# A nanobody's CDR3 against an archease helix and its neighbouring strand

A leucine on one of the target's helices formed the meeting point for a cluster of aromatic side chains from the starting nanobody. The target was an archease domain-containing protein from Candidatus Acetothermia bacterium. Every structure and binding outcome here was computed, and none was measured.

Target sequence: MEEIIIQRDEQNRILGLTGRGMEEGSLATTSTLHFLQATISSMTDYLHVTPDFSVGKELHLVVDRSDSHLNREIDAIMETLVIGLKMLAKEYPGDFVVHEATVSIRV

Starting nanobody: QVQLVESGGGVVQTGDSLMLSCTVSGHTLSRYSVGWFRQTPRKQREFVAAISSSGDDTIYGNSVKGRFTVSRDNAKNMVYLRMNSLKPEDTAVYFCAVSLFQVYYARRPSFLQYWGQGTQVTVSS

Modelled complex:
């Protein structure tokens, strides 16, 4: 079972996501990574920012919001990713689940 | 921007060996998995070999397994494809490309974010 946790701040802005239960060659993992590739490519090639991420048995992604002028664009890209992941969870309910969590940001 | 450059292509004879190199100008290659692909005018692009960012894991296409070796030297910012026992069927333009994901996914063009321009390898009978 692949599980994705969307991490949001107290203003409901997406900070990143974590994933576990990733399995090489599974349809759920492969589909998740296609959405992630599009998301990362949009940030690097269009916005010229690079999120901090790692992909293995667990997935971690932290968006780079250091340039506050890009927050609208980052939100649009990340909300599109979340919509796509939730669509996958509906298609594969035994294999894939998406949850959301609110986190506090510390300096 | 990530710009990949292949080198080492040329014209060789059947049975010869050749080594291709791949690097990126002005950036580090060490965080990427790297895939090698080849293209002929008549055929779909073919997966050749891939290597993980650490260099610990490699994957080979069936047509080259046992003859080709992919390696990397992260200190030199280089990835290599050593091609032994070359056949006319190996004649192609060879491309390197990079993925931020595990080496398993570097076999699929959709996971390769940046590509080189290619280097020609021609193997004569």
């Amino acid at each position: 079972m692949e599980e994705i946790i969307i991490q949001r701040d107290e203003q409901n802005r997406i900070l990143g996501l974590t994933g576990r239960g990733m399995e090489e060659g599974s349809l759920a993992t492969t589909s998740t990574l296609h959405f992630l590739q599009a998301t990362i490519s949009s940030m690097t090639d269009y916005l010229h920012v690079t999120p901090d991420f790692s992909v293995g048995k667990e997935l971690h992604l932290v968006v780079d919001r250091s340039d506050s002028h890009l927050n609208r664009e980052i939100d649009a890209i990340m909300e599109t990713l979340v919509i796509g992941l939730k669509m996958l969870a509906k298609e594969y309910p035994g294999d894939f689940v998406v949850h959301e969590a609110t986190v506090s940001i510390r300096v | 921007q990530v710009q990949l450059v292949e080198s080492g292509g040329g014209v060789v004879q059947t049975g010869d060996s050749l080594m291709l190199s791949c690097t990126v100008s002005g950036h580090t290659l060490s965080r990427y998995s790297v895939g090698w692909f080849r293209q002929t005018p008549r055929k779909q692009r073919e997966f050749v070999a891939a290597i993980s960012s650490s260099g610990d894991d490699t994957i080979y296409g069936n047509s080259v397994k046992g003859r080709f070796t992919v390696s990397r030297d992260n200190a030199k910012n280089m990835v290599y494809l050593r091609m032994n026992s070359l056949k006319p069927e190996d004649t192609a333009v060879y491309f390197c490309a990079v993925s931020l994901f595990q080496v398993y996914y570097a076999r699929r063009p959709s996971f390769l974010q940046y590509w080189g321009q290619g280097t020609q390898v021609t193997v004569s009978s």

Residues are numbered sequentially along each chain, with no antibody numbering scheme. The binder made its contacts through CDR3. Its Phe101, Tyr105 and Phe111 converged on that target leucine, Leu33, while its Leu100 and Gln102 reached the target's strand at Phe53 and Val55, respectively. Near the end of CDR3, Gln113 and Tyr114 hydrogen-bonded to target Thr44 and Asp45. Each variant was built on the running best and compared with it, beginning with this design.

## The aromatic cluster around Leu33

The first variant combined Y105F and F111L and gave a large predicted loss. Binder Tyr105 had rested against target Leu33, and Phe111 had covered Thr30, Leu33 and His34 on the helix. With a hydroxyl gone from one position and a ring from the other, the nanobody could not be placed reliably. Neither substitution could be blamed individually.

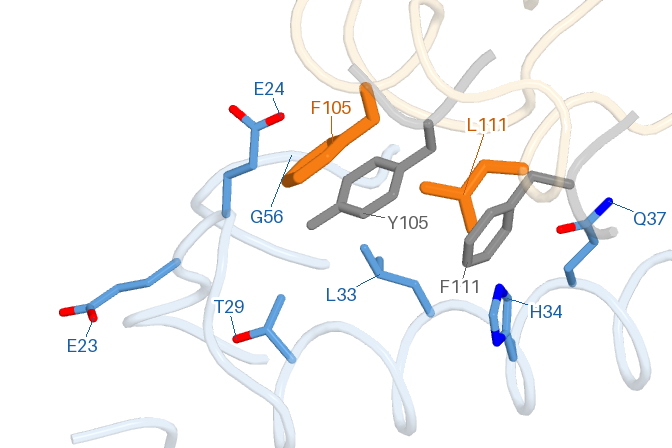
Y105F and F111L near target Thr29, Leu33 and His34, with old side chains in gray, new ones in orange and target residues in blue. These views use one predicted model apiece and draw its polar contacts as dashes; the text counts only contacts that most of the models share.

F101Y was also predicted to bind far worse. Binder Phe101 had bridged helix and strand, touching target Leu33, Leu36, Gln37 and Val55. The tyrosine variant had no dependable pose to inspect, but its hydroxyl may have been hard to fit or hydrogen-bond in such greasy surroundings.

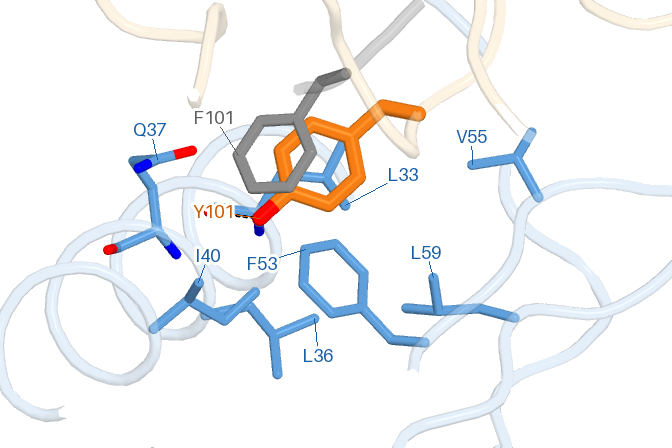
F101Y among target Leu33, Leu36, Gln37 and Val55.

Leucine at the same position, F101L, made a poorer predicted binder. It kept target Leu33 and reached Phe53, but let go of Leu36, Gln37 and Val55. A new hydrogen bond from binder Tyr114 to target Thr44 did not make up the difference. Leucine probably suited the hydrophobic setting while filling it less well than a phenyl ring.

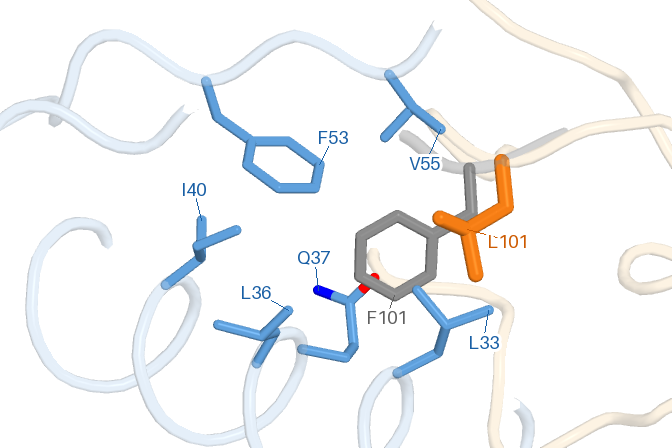
F101L with target Leu33, Gln37, Phe53 and Val55.

## The flanks at Asp45 and Glu24

A large predicted loss followed Y114Q. Binder Tyr114 had both leaned against target Asp45 and hydrogen-bonded to it. Glutamine can also donate a hydrogen bond, yet the modelled binding mode became uncertain, suggesting that tyrosine's reach or rigid ring mattered in this design.

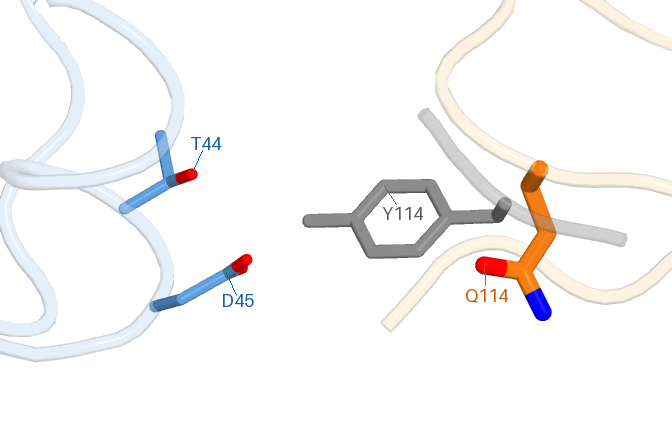
Y114Q beside target Thr44 and Asp45.

The variant carrying F101S and Y104W was a much poorer predicted binder and lacked a trustworthy pose. Serine removed the binder's ring between target Leu33 and Val55, while tryptophan enlarged a side chain that had lain against target Glu24 and Gly25. Losing Phe101 was a plausible cause, given the earlier variants there, but the tryptophan could also have contributed.

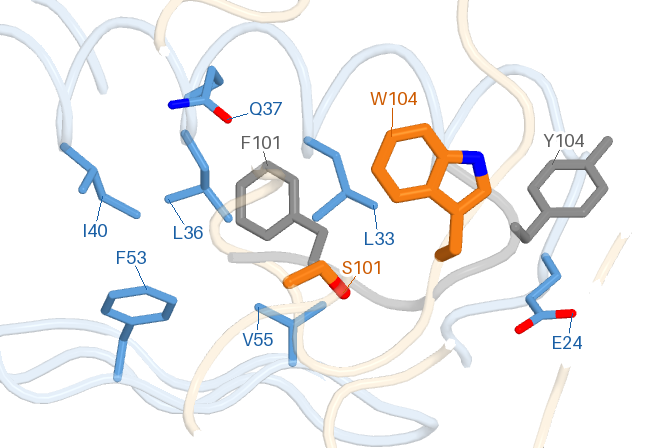
F101S and Y104W, with the variant laid onto the earlier design's pose, near target Glu24, Leu33 and Val55.

Pairing R31K with Y114S likewise brought a large predicted loss, with no settled placement. Binder Arg31, in CDR1, had made no consistent contact with the target, whereas Tyr114 had engaged Asp45. Serine retains a hydroxyl but holds it much closer to the backbone. That fitted the glutamine result, although an effect of the lysine could not be excluded. The starting design remained the running best.

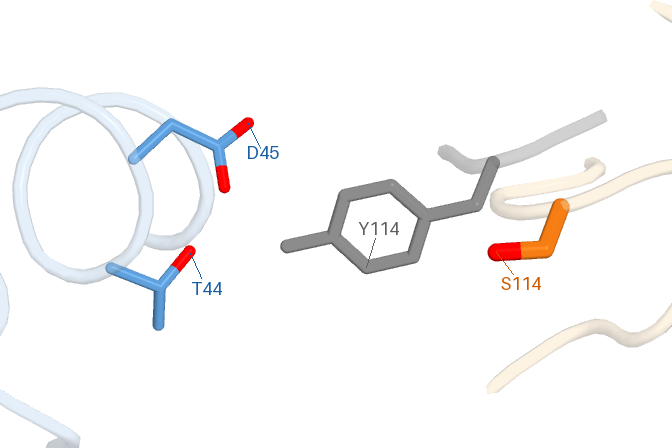
Y114S beside target Thr44 and Asp45.

## Phe53 and the edge of the strand

L100W together with Y104L produced a predicted gain. Binder Leu100 had touched only target Phe53, but tryptophan's broad ring system also reached Gln37, Ile40 and Ser41 on the helix. At binder position 104, leucine sat against target Gly56, where tyrosine had faced Glu24 and Gly25.

The neighbours adjusted too. Binder Gln102 formed a backbone-to-backbone hydrogen bond with target Val55, and Tyr105 gained contact with Thr29 and Val55. Meanwhile, Phe101 lost target Leu36, and the hydrogen bonds from Gln113 to Thr44 and from Tyr114 to Asp45 disappeared. A closer fit along the strand seemed to outweigh those losses, though the credit belonged to the pair. Both substitutions were carried forward in the new running best.

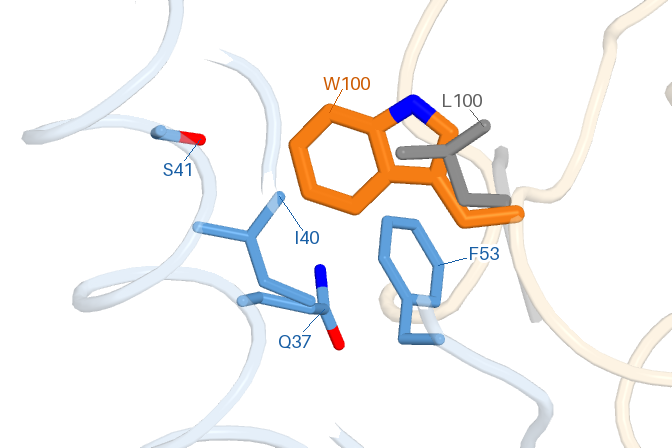
L100W with target Gln37, Ile40, Ser41 and Phe53.

With Q102G and R108Q, the nanobody was predicted to bind far worse. Binder Gln102 had lain along target Val55 and Gly56, whereas glycine gave up the backbone hydrogen bond and only grazed Glu24. Binder position 108 lost its faint contact with target Thr30. The whole pose shifted: Leu104 and Tyr105 moved toward the target's Glu24, Gly25 and Thr30, and Trp100 left Ser41. Glycine's flexibility may have loosened the pairing with the strand, but it was not tested alone.

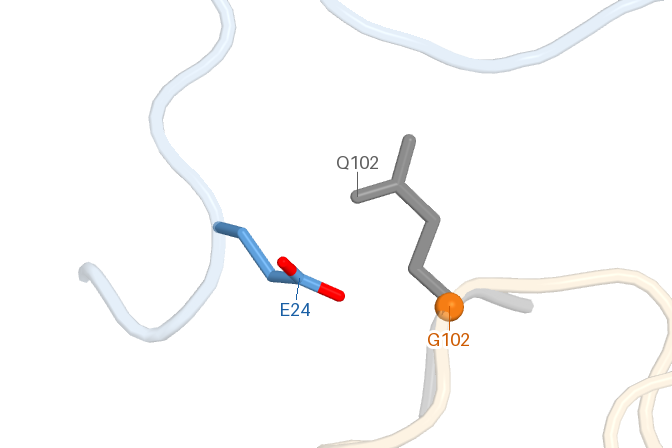
Q102G near target Glu24, with the old binder laid onto the new pose.

L104Q gave a predicted loss. Binder Leu104 had nestled against target Gly56, and glutamine contacted Glu24 instead, as the original tyrosine had. Glycine leaves its backbone exposed, and a compact nonpolar side chain may have covered that surface better than a polar one.

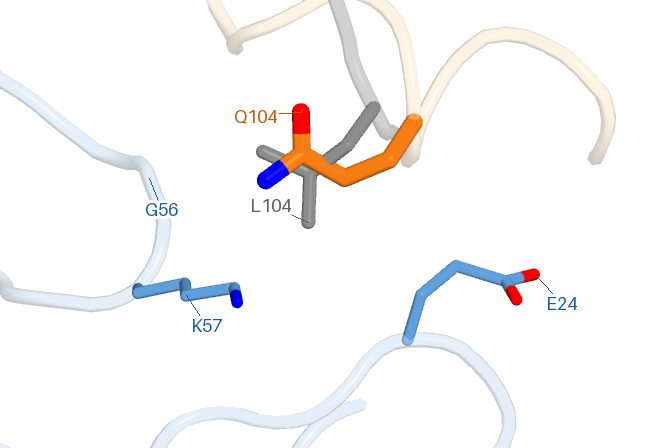
L104Q with target Glu24, Gly56 and Lys57.

Introducing tyrosines through Q102Y and F111Y made a far poorer predicted binder, whose position on the target was unresolved. One substitution put a bulky ring where binder Gln102 had followed target Val55 and Gly56. The other added a hydroxyl to the ring lying over Thr30, Leu33 and His34. Crowding was conceivable at either place.

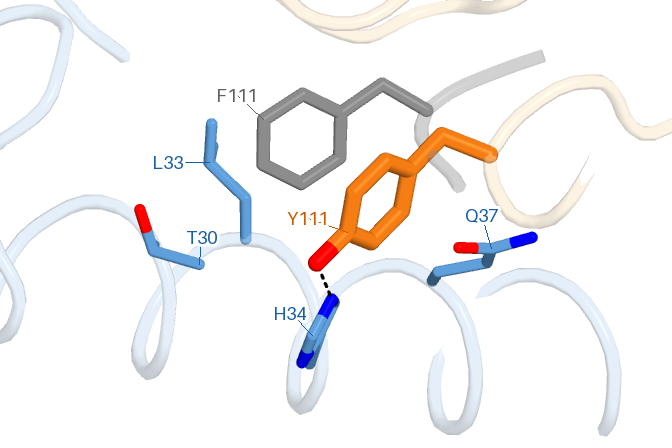
F111Y with target Thr30, Leu33, His34 and Gln37.

## Along the helix from Thr30 to Ser41

R108P alone caused a large predicted loss. Binder Arg108 had merely brushed target Thr30, so lost contact hardly explained why no convincing pose emerged. Proline restricts the backbone and removes its amide hydrogen, which may have disturbed the shape of CDR3.

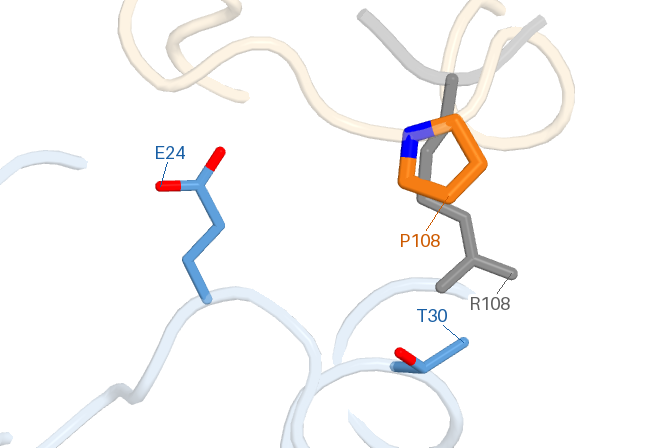
R108P near target Glu24 and Thr30.

Q113M was predicted to bind much worse. Methionine made fuller contact with target Gln37 than binder Gln113 had, and Tyr114 regained its hydrogen bond to Asp45. However, binder Trp100 traded Gln37 for Thr44, Leu104 moved from Gly56 to Glu24, and Gln102 lost its backbone bond to Val55. The local improvement apparently came at the expense of the fit along the strand.

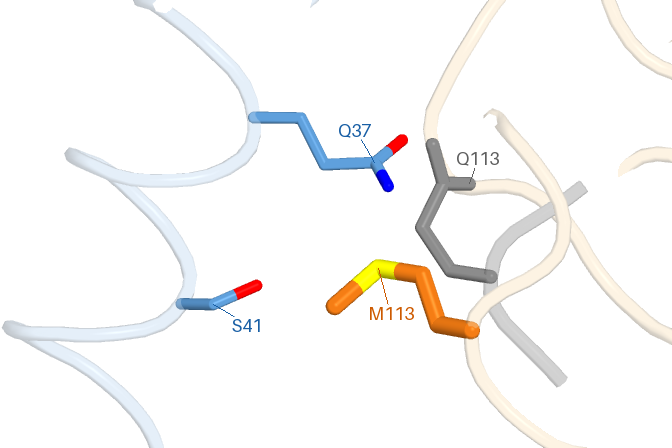
Q113M beside target Gln37 and Ser41.

The combination of W100L and S110L also led to a large predicted loss. Leucine at binder position 100 held target Ile40 and Phe53 but no longer covered Gln37 or Ser41. Binder Ser110 had hydrogen-bonded to His34 and, through its backbone, to Gln37, while its replacement simply lay against His34. Binder Tyr105 also lost target Glu24 and Thr29. New interactions, including a salt bridge from binder Arg107 to target Glu24, did not compensate. Either substitution could have done the damage.

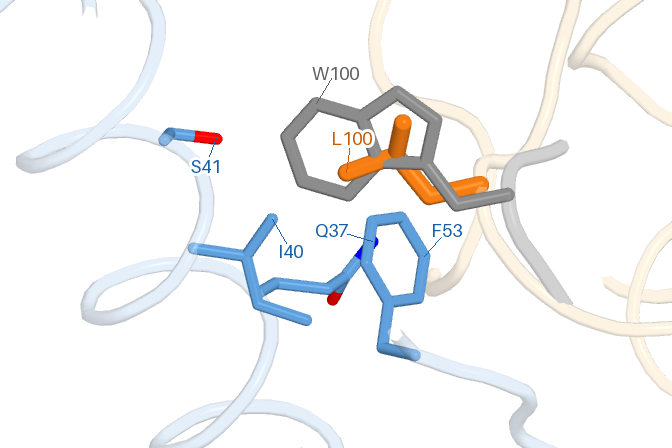
W100L with target Gln37, Ile40, Ser41 and Phe53.

R108N yielded a better predicted binder and became the running best. The contacts did not explain why: asparagine had no steady partner on the target, where arginine had skimmed Thr30, and binder Ser110 lost its hydrogen bond to His34. Given the proline result, this position may have acted through the loop's conformation.

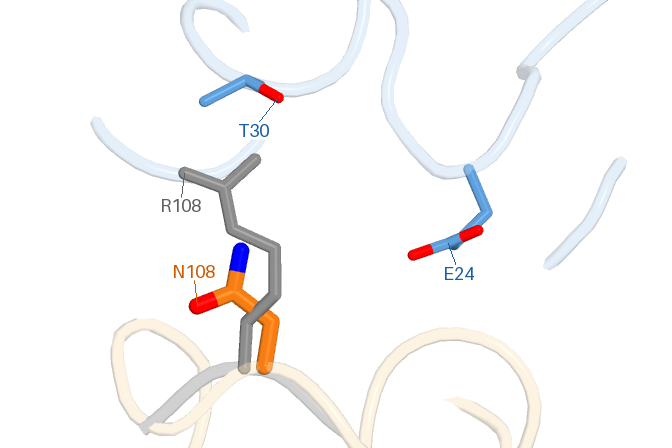
R108N near target Glu24 and Thr30.

## The Leu33 patch and its rim

For Y105E, the predicted loss was large. By this stage binder Tyr105 touched target Glu24, Thr29, Leu33, Val55 and Gly56, and hydrogen-bonded to the Gly56 backbone. The glutamate variant could not be positioned with any certainty. It removed the ring and brought a negative charge toward both hydrophobic residues and acidic Glu24, probably a poor match on each count.

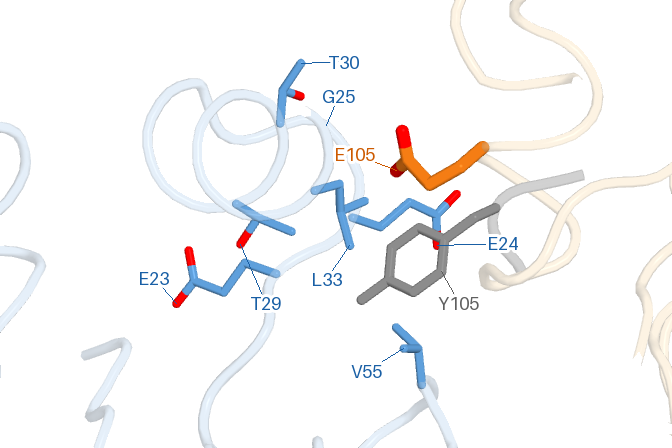
Y105E among target Glu24, Thr29, Leu33 and Val55.

F111L, this time alone, was predicted to bind better and was kept. Binder Phe111 had spread across target Thr30, Leu33 and His34, while leucine touched only Leu33. Binder Ser110 recovered its hydrogen bond to His34, so the smaller side chain may have left its neighbour more room. The result cast suspicion on Y105F in the first variant, although the rest of the loop had changed since then.

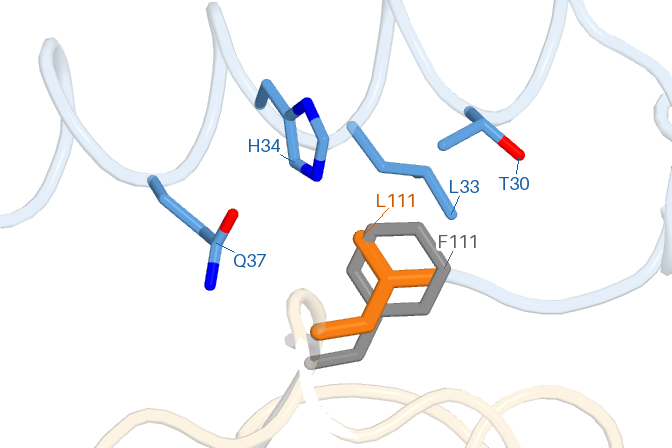
F111L with target Thr30, Leu33, His34 and Gln37.

N108E with L112I resulted in a predicted loss. Binder Asn108, now just within reach of target Thr30, gave way to a glutamate with no stable contact. Isoleucine at binder position 112 only grazed target Gln37, as leucine had, and binder Gln102 gained a hydrogen bond to Ser54. These small changes offered no clear explanation, and neither substitution was retained.

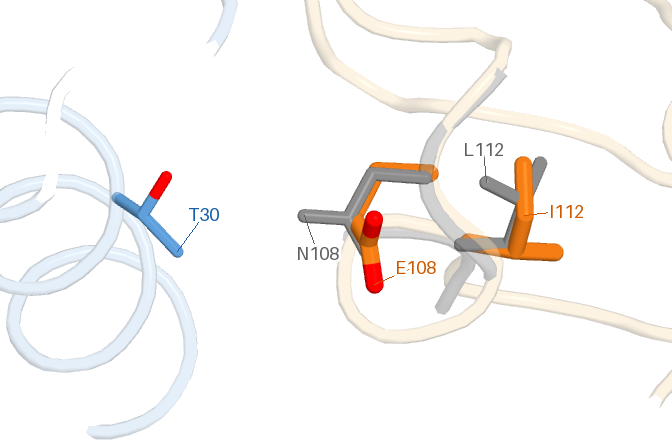
L112I and N108E, with target Thr30.

## The complete interface

The best design overall carried L100W, Y104L, R108N and F111L. It was predicted to bind far better than the starting nanobody, with a confidently modelled interface.

Final sequence: QVQLVESGGGVVQTGDSLMLSCTVSGHTLSRYSVGWFRQTPRKQREFVAAISSSGDDTIYGNSVKGRFTVSRDNAKNMVYLRMNSLKPEDTAVYFCAVSWFQVLYARNPSLLQYWGQGTQVTVSS

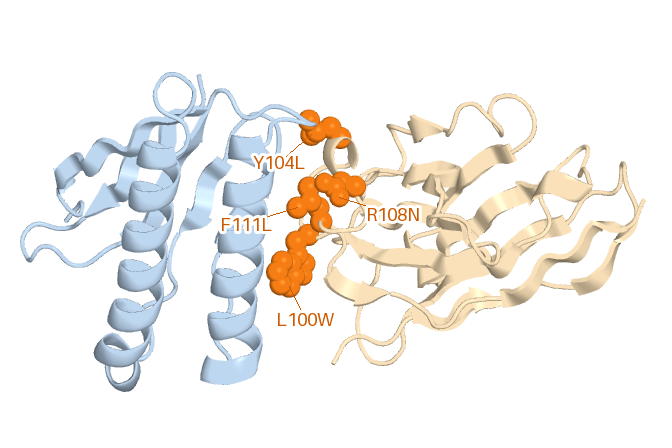
The whole final complex, with the target in pale blue, the binder in pale orange and side chains that differ from the start as orange spheres.

The predictions favored a CDR3 that spanned the target's helix and strand with hydrophobic side chains. On the binder, that meant a broad tryptophan at 100 over target Gln37, Ile40, Ser41 and Phe53, an unmodified phenyl ring at 101 between Leu33 and Val55, and a tyrosine at 105 reaching from Leu33 to the Gly56 backbone. Leucine suited position 104, against Gly56 and Lys57, and position 111, against Leu33.

The favored polar anchors were binder Gln102, paired backbone to backbone with target Val55, and Ser110, bonded to His34 and Gln37. Both were only ever replaced alongside another residue, so their individual worth remained uncertain. Asparagine did best at binder position 108, for reasons the contacts did not reveal.

The predictions argued against shrinking or hydroxylating binder Phe101, and against glutamine at 104, glutamate at 105, proline at 108 and methionine at 113. Replacing Tyr114 was costly in the starting design, although it was not among the final contacts. Above all, they disfavored gaining a contact elsewhere while loosening the loop's hold on target Val55 and Gly56.